The target is subunit IIA of a PTS fructose transporter from an unclassified Elusimicrobiota bacterium, and the sequence may cover just one domain. Its binding site combines a helical face with neighbouring strands and loops. Every structure and outcome here is computed, and none comes from a binding measurement.

Target sequence: MKILDFLAESCVLTELEGKTKKAVVTELVEVLAKKKSQLKNVDKVVEAIMKRESTGSTGIGQGVAIPHAKSEDVTRIVASLGISKAGIDFDSLDGEPVYIIFLMVAPPESISEHLQAIAKISRLLKDKFFRQSLRDAQTPSDIIKIIKEEDEL

Starting binder, a 64-residue minibinder: QSEDAPLTPREREVLGLFAKYGLGPHINSSMSIKELREIYNAVKEIAELFGISPEEAIRRYAAQ

Predicted structure:
Amino acid sequence: MKILDFLAESCVLTELEGKTKKAVVTELVEVLAKKKSQLKNVDKVVEAIMKRESTGSTGIGQGVAIPHAKSEDVTRIVASLGISKAGIDFDSLDGEPVYIIFLMVAPPESISEHLQAIAKISRLLKDKFFRQSLRDAQTPSDIIKIIKEEDEL
Amino acid sequence: QSEDAPLTPREREVLGLFAKYGLGPHINSSMSIKELREIYNAVKEIAELFGISPEEAIRRYAAQ
């Protein structure tokens, strides 16, 4: 599985505008909806993600969050990626702000792909040099190149 | 090695945990052994990455 199979350049934001967890989740779901997106109801998807967040934060530490939800509104796994320069309070497990948010929405029946995607992006994001490269990136194209190089290994 | 090799007892044990969280219908019946093994391997990797049990990985990242 390759990250770029479900993360398009058009769904990468190098500078999130939102200042809260819900605001950045909304911003990232909206970018998915603007493309030939299968997302029909932004608010419904945002609420699903926020409901999942309420049972335990997906802020996994070291400035990273992986918000996600299942939705019948998508027919395949889709993702968006955002960078927050200032950091967001995400109730992260290590108590630190989050700077890299990788958001995923998957069909309920796609458990294998969903878990494989979480495992893959989490493994890449454990590398501090990979995280710093993403945070330093100036354009969505730069982020795509960084991911492509690391995901090919 | 073989994509068609029977599931190991450990693989069956971990995949069986999905039913505890209402995910049994999504893991069974129409899935190949290859697909089931992929799910097992993903759960195992998540568990190892986060230092948590396979059950906790399922609860956090597969259940709603």

On the target, the helical face runs from Ile111 to Lys126, mixing greasy side chains with a positively charged end. Nearby lie His68 and Lys70 on a strand, Arg52 and Thr55 on another helix, and a loop carrying Thr58 and Ile60. The binder meets these mainly with its second and third helices. Each round edits the parent, meaning the best design so far, which at first is the starting binder.

Under the R12K and S30N edits of round 1, predicted interaction with the target is essentially unaffected. Neither binder position keeps a steady hold on the target before or after, and both swaps preserve the side chain's character. The parent stays.

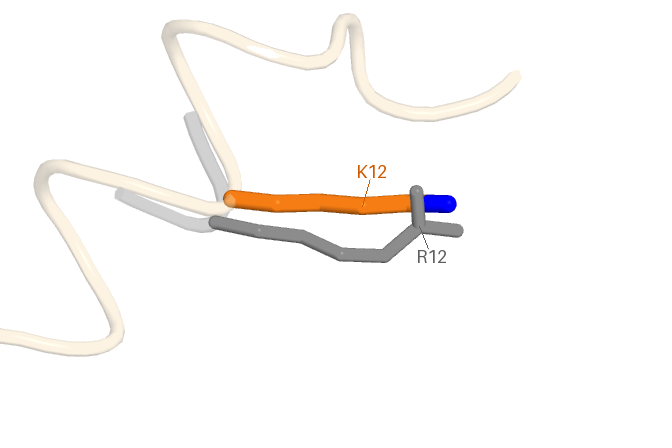
R12K, with the old side chain gray and the new one orange; target residues are blue in these close-ups, but none is near enough to appear here. Only one of the repeated predictions is pictured each time, with dashes for its possible hydrogen bonds; the text counts only contacts that most of the models share.

Bearing I39T, E45D and Y61L in round 2, the binder is predicted to bind far less strongly. Its Thr39 adds a hydrogen bond to target Ser112, and its Asp45 keeps the salt bridge to target Arg123. However, where binder Tyr61 lay against the target's His68 and Ile118, leucine settles on Ile111 and Leu115. Losing the broad aromatic ring may be the cost, though the edits cannot be separated. All are dropped.

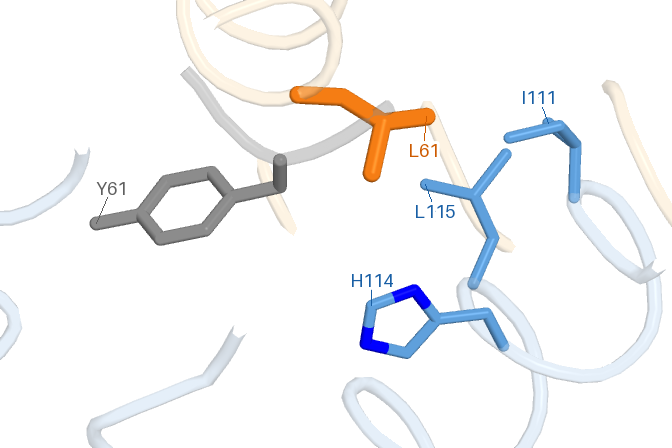
Y61L beside target Ile111, His114 and Leu115, with the old binder laid onto the new pose.

Round 3 puts E45A and A63P on the binder, and computed binding is sharply down against the parent. Alanine cannot form the salt bridge to target Arg123. Binder Pro63 gains contact with the target's Lys70, Ile111 and His114, but the backbone of binder Ala62 loses its hydrogen bond to Lys70. Proline restricts the backbone and may distort the end of the third helix. The parent stands.

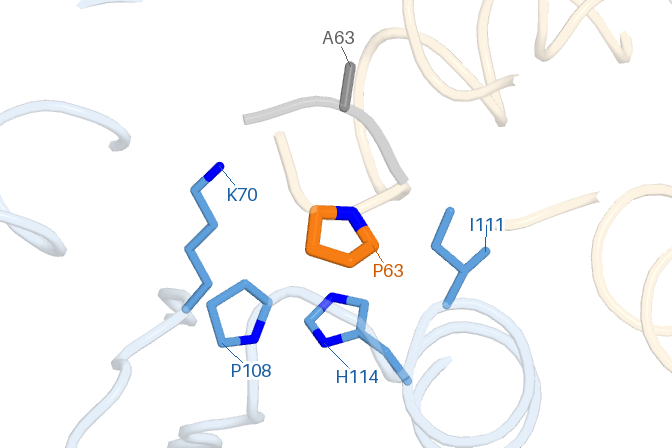
A63P among target Lys70, Pro108, Ile111 and His114, with the old binder superposed on the new pose.

For the L23F and R60E variant of round 4, predicted affinity falls steeply. Binder Phe23 now rests on target Ile111. Binder Arg60 had a backbone hydrogen bond to target Arg52, whereas glutamate only grazes Arg52 and Thr55, so an opposite charge does not guarantee a salt bridge. Binder Tyr61 also moves off target His68, suggesting a shifted helix end. Neither edit is kept.

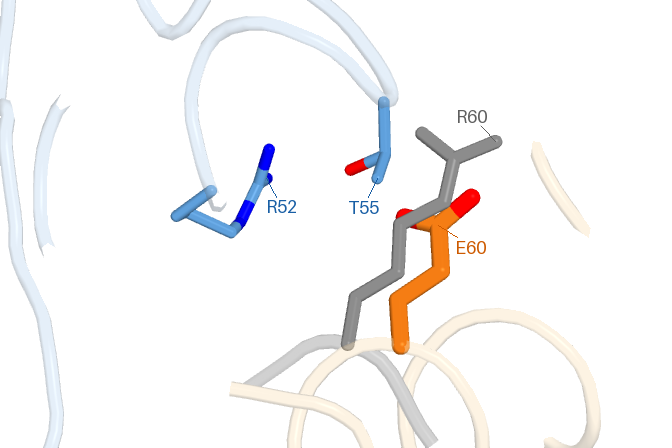
R60E near target Arg52 and Thr55, with the old binder overlaid on the new pose.

Per the model, round 5's E45Q, Y61T and A62Y probably lower affinity by a wide margin. Binder Gln45 touches target Arg123 without a salt bridge. The small Thr61 lies against the target's Ile60 and Ile66, while the new binder Tyr62 covers Leu115 and Ile118. Binder Phe18 and Ile46 both lose Leu115, so a ring moved one position along may displace useful packing. The parent remains.

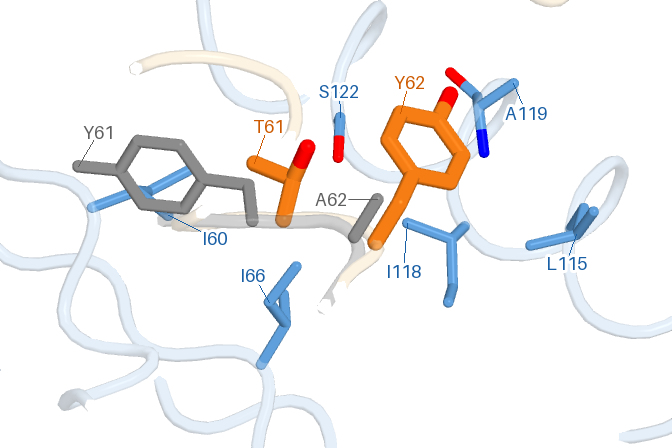
Y61T and A62Y with target Ile60, Ile66, Leu115 and Ile118, the old binder laid onto the new pose.

Under A42E and R60I in round 6, interaction is predicted to be strongly disfavoured. The variant has no reliable docked position, so its contacts cannot be read. In the parent, binder Ala42 fits against the target's Leu115 and Gln116, where a larger, charged side chain could plausibly clash, but losing binder Arg60 may matter too. Both edits are discarded.

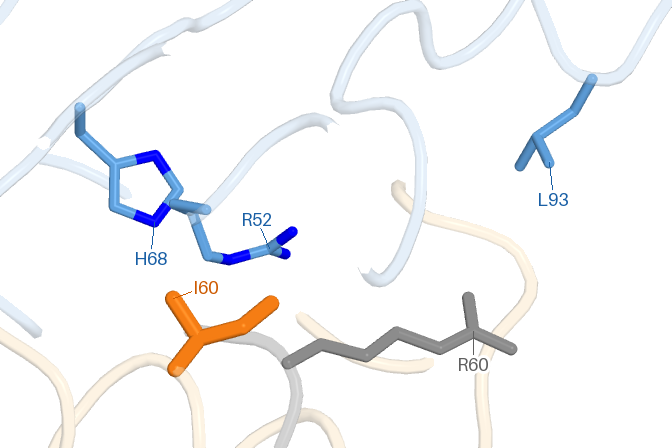
R60I with target Arg52, His68 and Leu93.

Bearing H26M, L49M and A63Y in round 7, the binder is expected to hold the target much less tightly. Its Met26 keeps target Ile111 but misses Pro108. Its Met49 gives up the packing and backbone hydrogen bond that leucine made with target Lys126, and its Tyr63 scarcely reaches target Arg52. Flexible methionines may fill these spots less well than the residues they replace. Nothing carries forward.

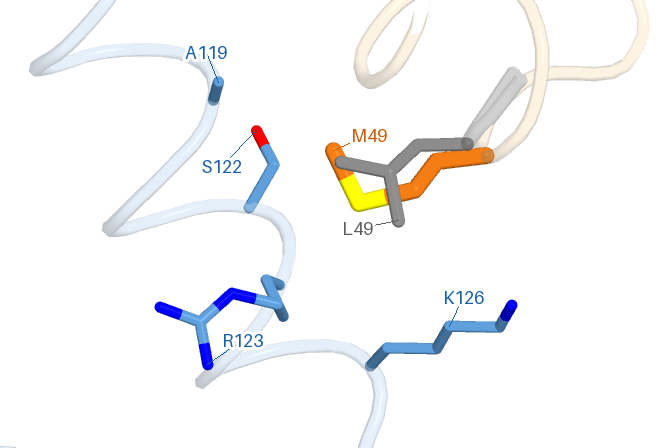
L49M beside target Ala119, Ser122, Arg123 and Lys126.

Round 8 puts D4N, S29P and F50W on the binder, and predicted binding is sharply up against the parent. Binder positions 4 and 29 stay clear of the target. Binder Phe50 touched the target's Ile60, Ser122 and Lys126; tryptophan spreads across Thr58, Ile60 and Ile66 and hydrogen-bonds to Ser122. A larger ring with a hydrogen-bond donor suits this greasy patch with a polar rim, making F50W the likeliest contributor, although it is not tested alone. Binder Arg59 also gains a hydrogen bond to the backbone of target Thr55. This variant, with all three edits, becomes the parent.

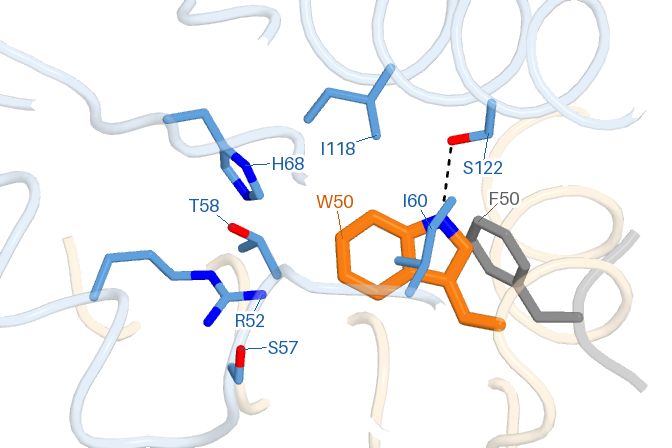
F50W among target residues including Thr58, Ile60, Ile118 and Ser122.

For round 9's E35F, R60T and Y61I, computed affinity drops far below the new parent's. Binder Phe35 meets target Ser112, and binder Thr60 hydrogen-bonds to the target's Arg52 and His68. In this parent, though, binder Tyr61 nestles among the target's His68, Lys70, Ile111, His114, Leu115 and Ile118, with a hydrogen bond to His114. Isoleucine packs only against His114 and Leu115 and has no hydroxyl. New polar contacts apparently do not compensate, and the edits are dropped.

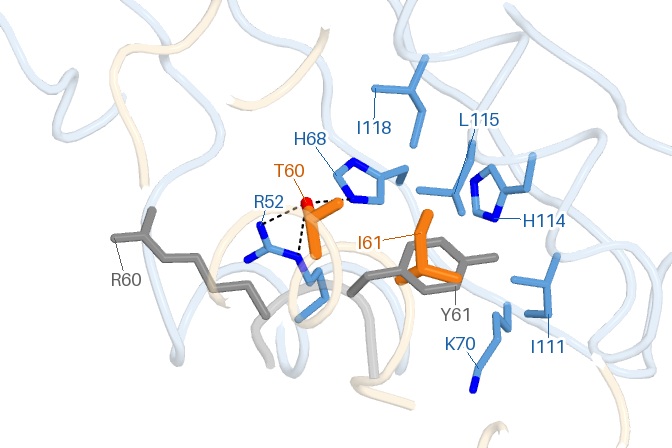
Y61I and R60T with target Arg52, His68, Lys70, His114, Leu115 and Ile118.

Per the model, H26L, N28D and I33V in round 10 probably leave affinity about where it is. Binder Leu26 reaches target Pro108 as well as Ile111, a reasonable hydrophobic match, while binder positions 28 and 33 make no lasting contact. Binder Phe18 and Ile27 gain Ile111 as binder Leu23 loses it, so packing may merely be redistributed. The parent is retained.

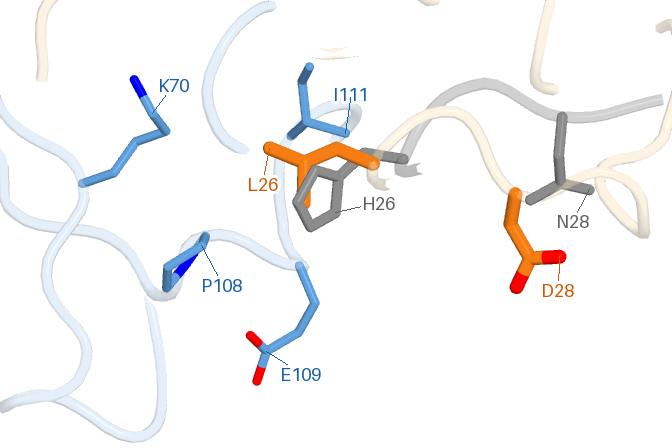
H26L and N28D near target Lys70, Pro108, Glu109 and Ile111.

Under E35F and A62N in round 11, the modelled interaction is disfavoured. Binder Phe35 again leans on target Ser112, a small polar partner for a large ring. Binder Asn62, like alanine before it, only brushes target Lys70, yet binder Tyr61 and Gln64 lose their backbone hydrogen bonds to that lysine. The asparagine may unsettle the binder's tail. Neither edit stays.

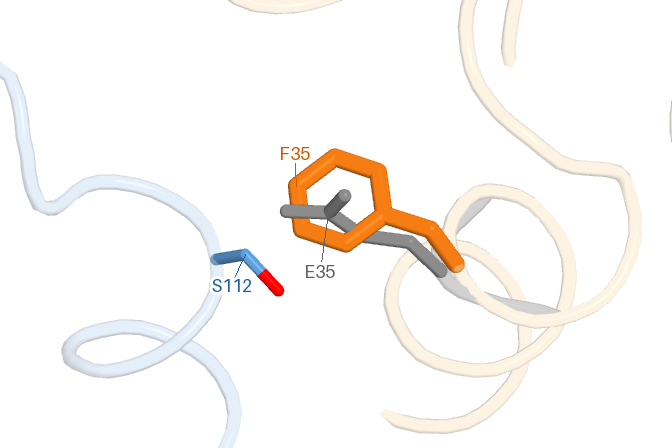
E35F next to target Ser112.

Bearing L23D, E45Q and R59Q in round 12, the binder is predicted to bind less strongly. Its Asp23 forms a salt bridge with target Lys70, but its Gln64 loses the backbone hydrogen bonds to the same residue, perhaps through competition. Binder Gln45 gives up target Arg123, and binder Gln59 lacks the arginine's bond to target Thr55. The parent is unchanged.

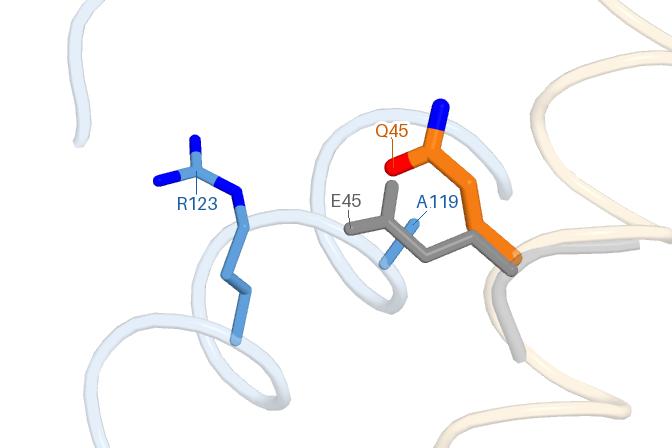
E45Q near target Ala119 and Arg123.

Round 13 puts W50Y and Y61I on the binder, and computed binding is far down. Binder Tyr50 still hydrogen-bonds to target Ser122 and touches Ile60, but it does not reach Thr58 or Ile66. Binder Ile61 packs against just the target's Ile60 and Ile118, leaving His114 behind. Both positions shrink, so less surface is probably buried. The edits are rejected.

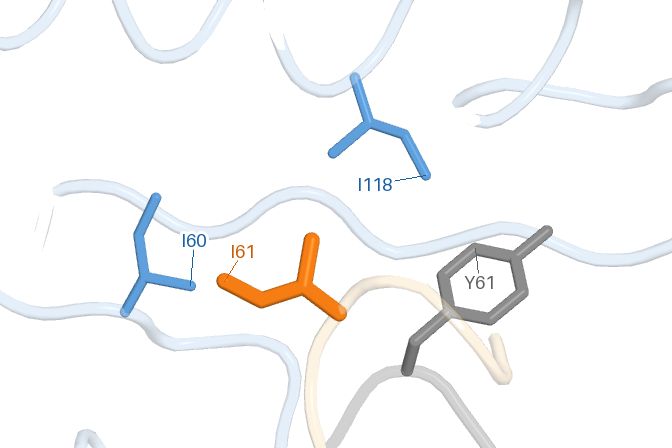
Y61I with target Ile60 and Ile118, the old binder superposed on the new pose.

For the E35N and E45R variant of round 14, predicted affinity stays roughly level. Binder position 35 loses only a faint touch on target Ser112. More telling, binder Arg45 reverses the charge and abandons the salt bridge to target Arg123. That bridge therefore looks dispensable, at least in this parent, and earlier setbacks involving position 45 may owe more to the accompanying edits. The parent stays.

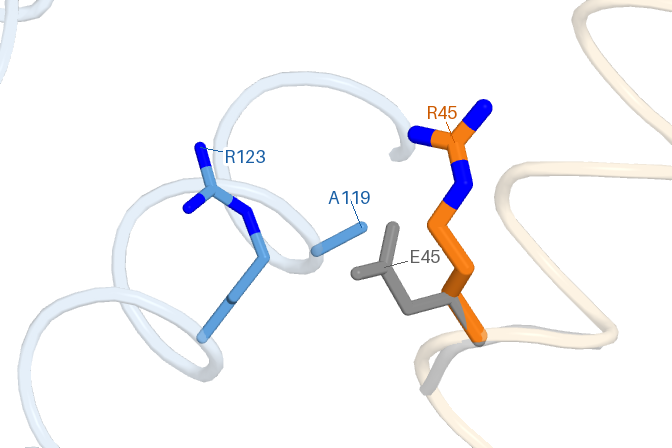
E45R beside target Ala119 and Arg123.

Per the model, A62E and A63T in round 15 probably lower affinity greatly. Binder Glu62 only skims the target's Arg52 and Thr55, while binder Thr63 loses the alanine's packing on Thr55. Binder Tyr61 also loses its backbone hydrogen bond to target Lys70. Larger side chains here seem to move the tail out of place, and both are dropped.

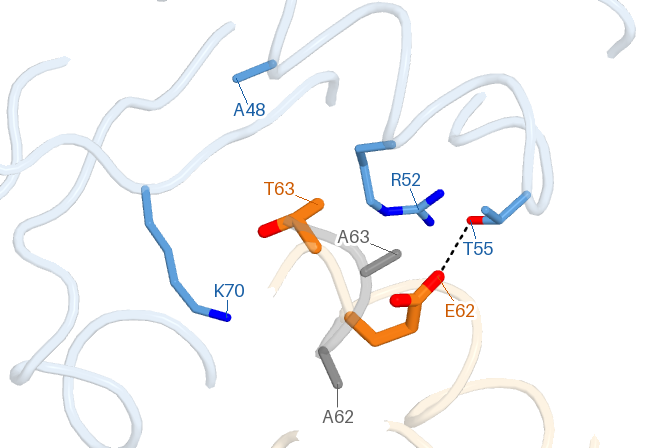
A62E and A63T near target Ala48, Arg52, Thr55 and Lys70.

Under H26L and A57F in round 16, interaction is predicted to be favoured. Binder Leu26 covers the target's Lys70, Pro108 and Ile111, where histidine touched only Ile111. Binder Phe57 reaches target Leu115, which alanine did not, adding hydrophobic cover to the helical face. Because H26L made little difference in round 10, the phenylalanine may be responsible, alone or together with the leucine. Both edits are kept.

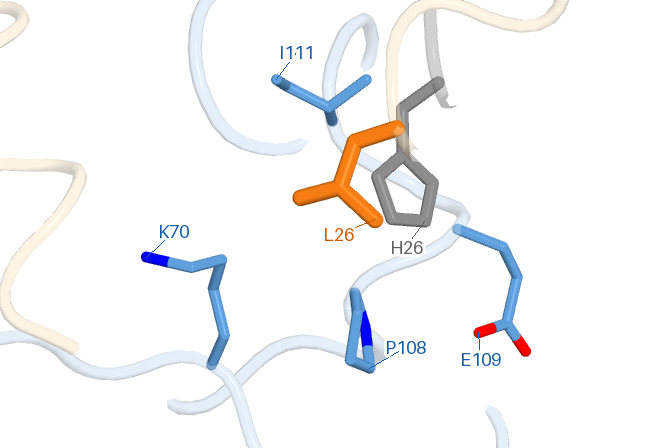
H26L among target Lys70, Pro108, Glu109 and Ile111.

This variant is the best design overall, carrying D4N, H26L, S29P, F50W and A57F. Its interface is modelled with confidence, and it is predicted to bind far better than the starting binder.

Final sequence: QSENAPLTPREREVLGLFAKYGLGPLINPSMSIKELREIYNAVKEIAELWGISPEEFIRRYAAQ

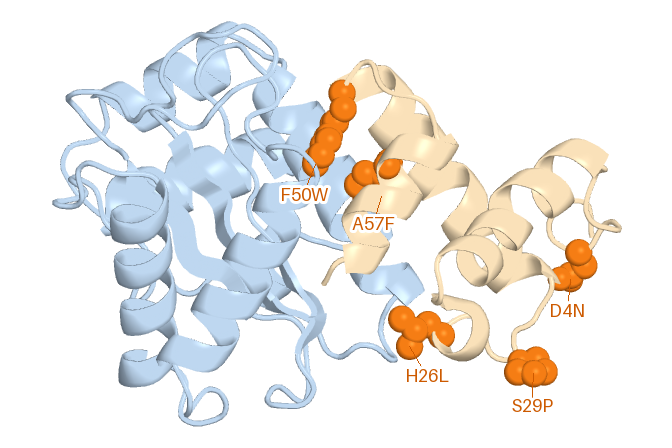
The whole final complex, with the target pale blue, the binder pale orange and side chains that differ from the start as orange spheres.

The predictions favour a binder that covers the target's Ile111, Leu115, Ile118 and Ala119 with hydrophobic side chains, here Phe18, Leu26, Ile27, Ile46 and Phe57, with a small Ala42 and with Leu49 reaching toward target Lys126. Two aromatic residues appear to anchor the interface: binder Trp50, which packs on the target's Thr58 and Ile60 and hydrogen-bonds to Ser122, and binder Tyr61, which sits between the target's strand and helical face and hydrogen-bonds to His114.

They also favour keeping the binder's Arg59 and Arg60 beside target Thr55 and Arg52, and alanines at binder positions 62 and 63, which may help Tyr61 and Gln64 form backbone bonds to target Lys70. Every variant that alters binder positions 60 to 63 is predicted to bind worse, though always with more than one edit present. Binder positions 35 and 45 look more tolerant. The changes to avoid are shrinking the aromatic anchors, crowding the tail, and trading its backbone hydrogen bonds for a new salt bridge.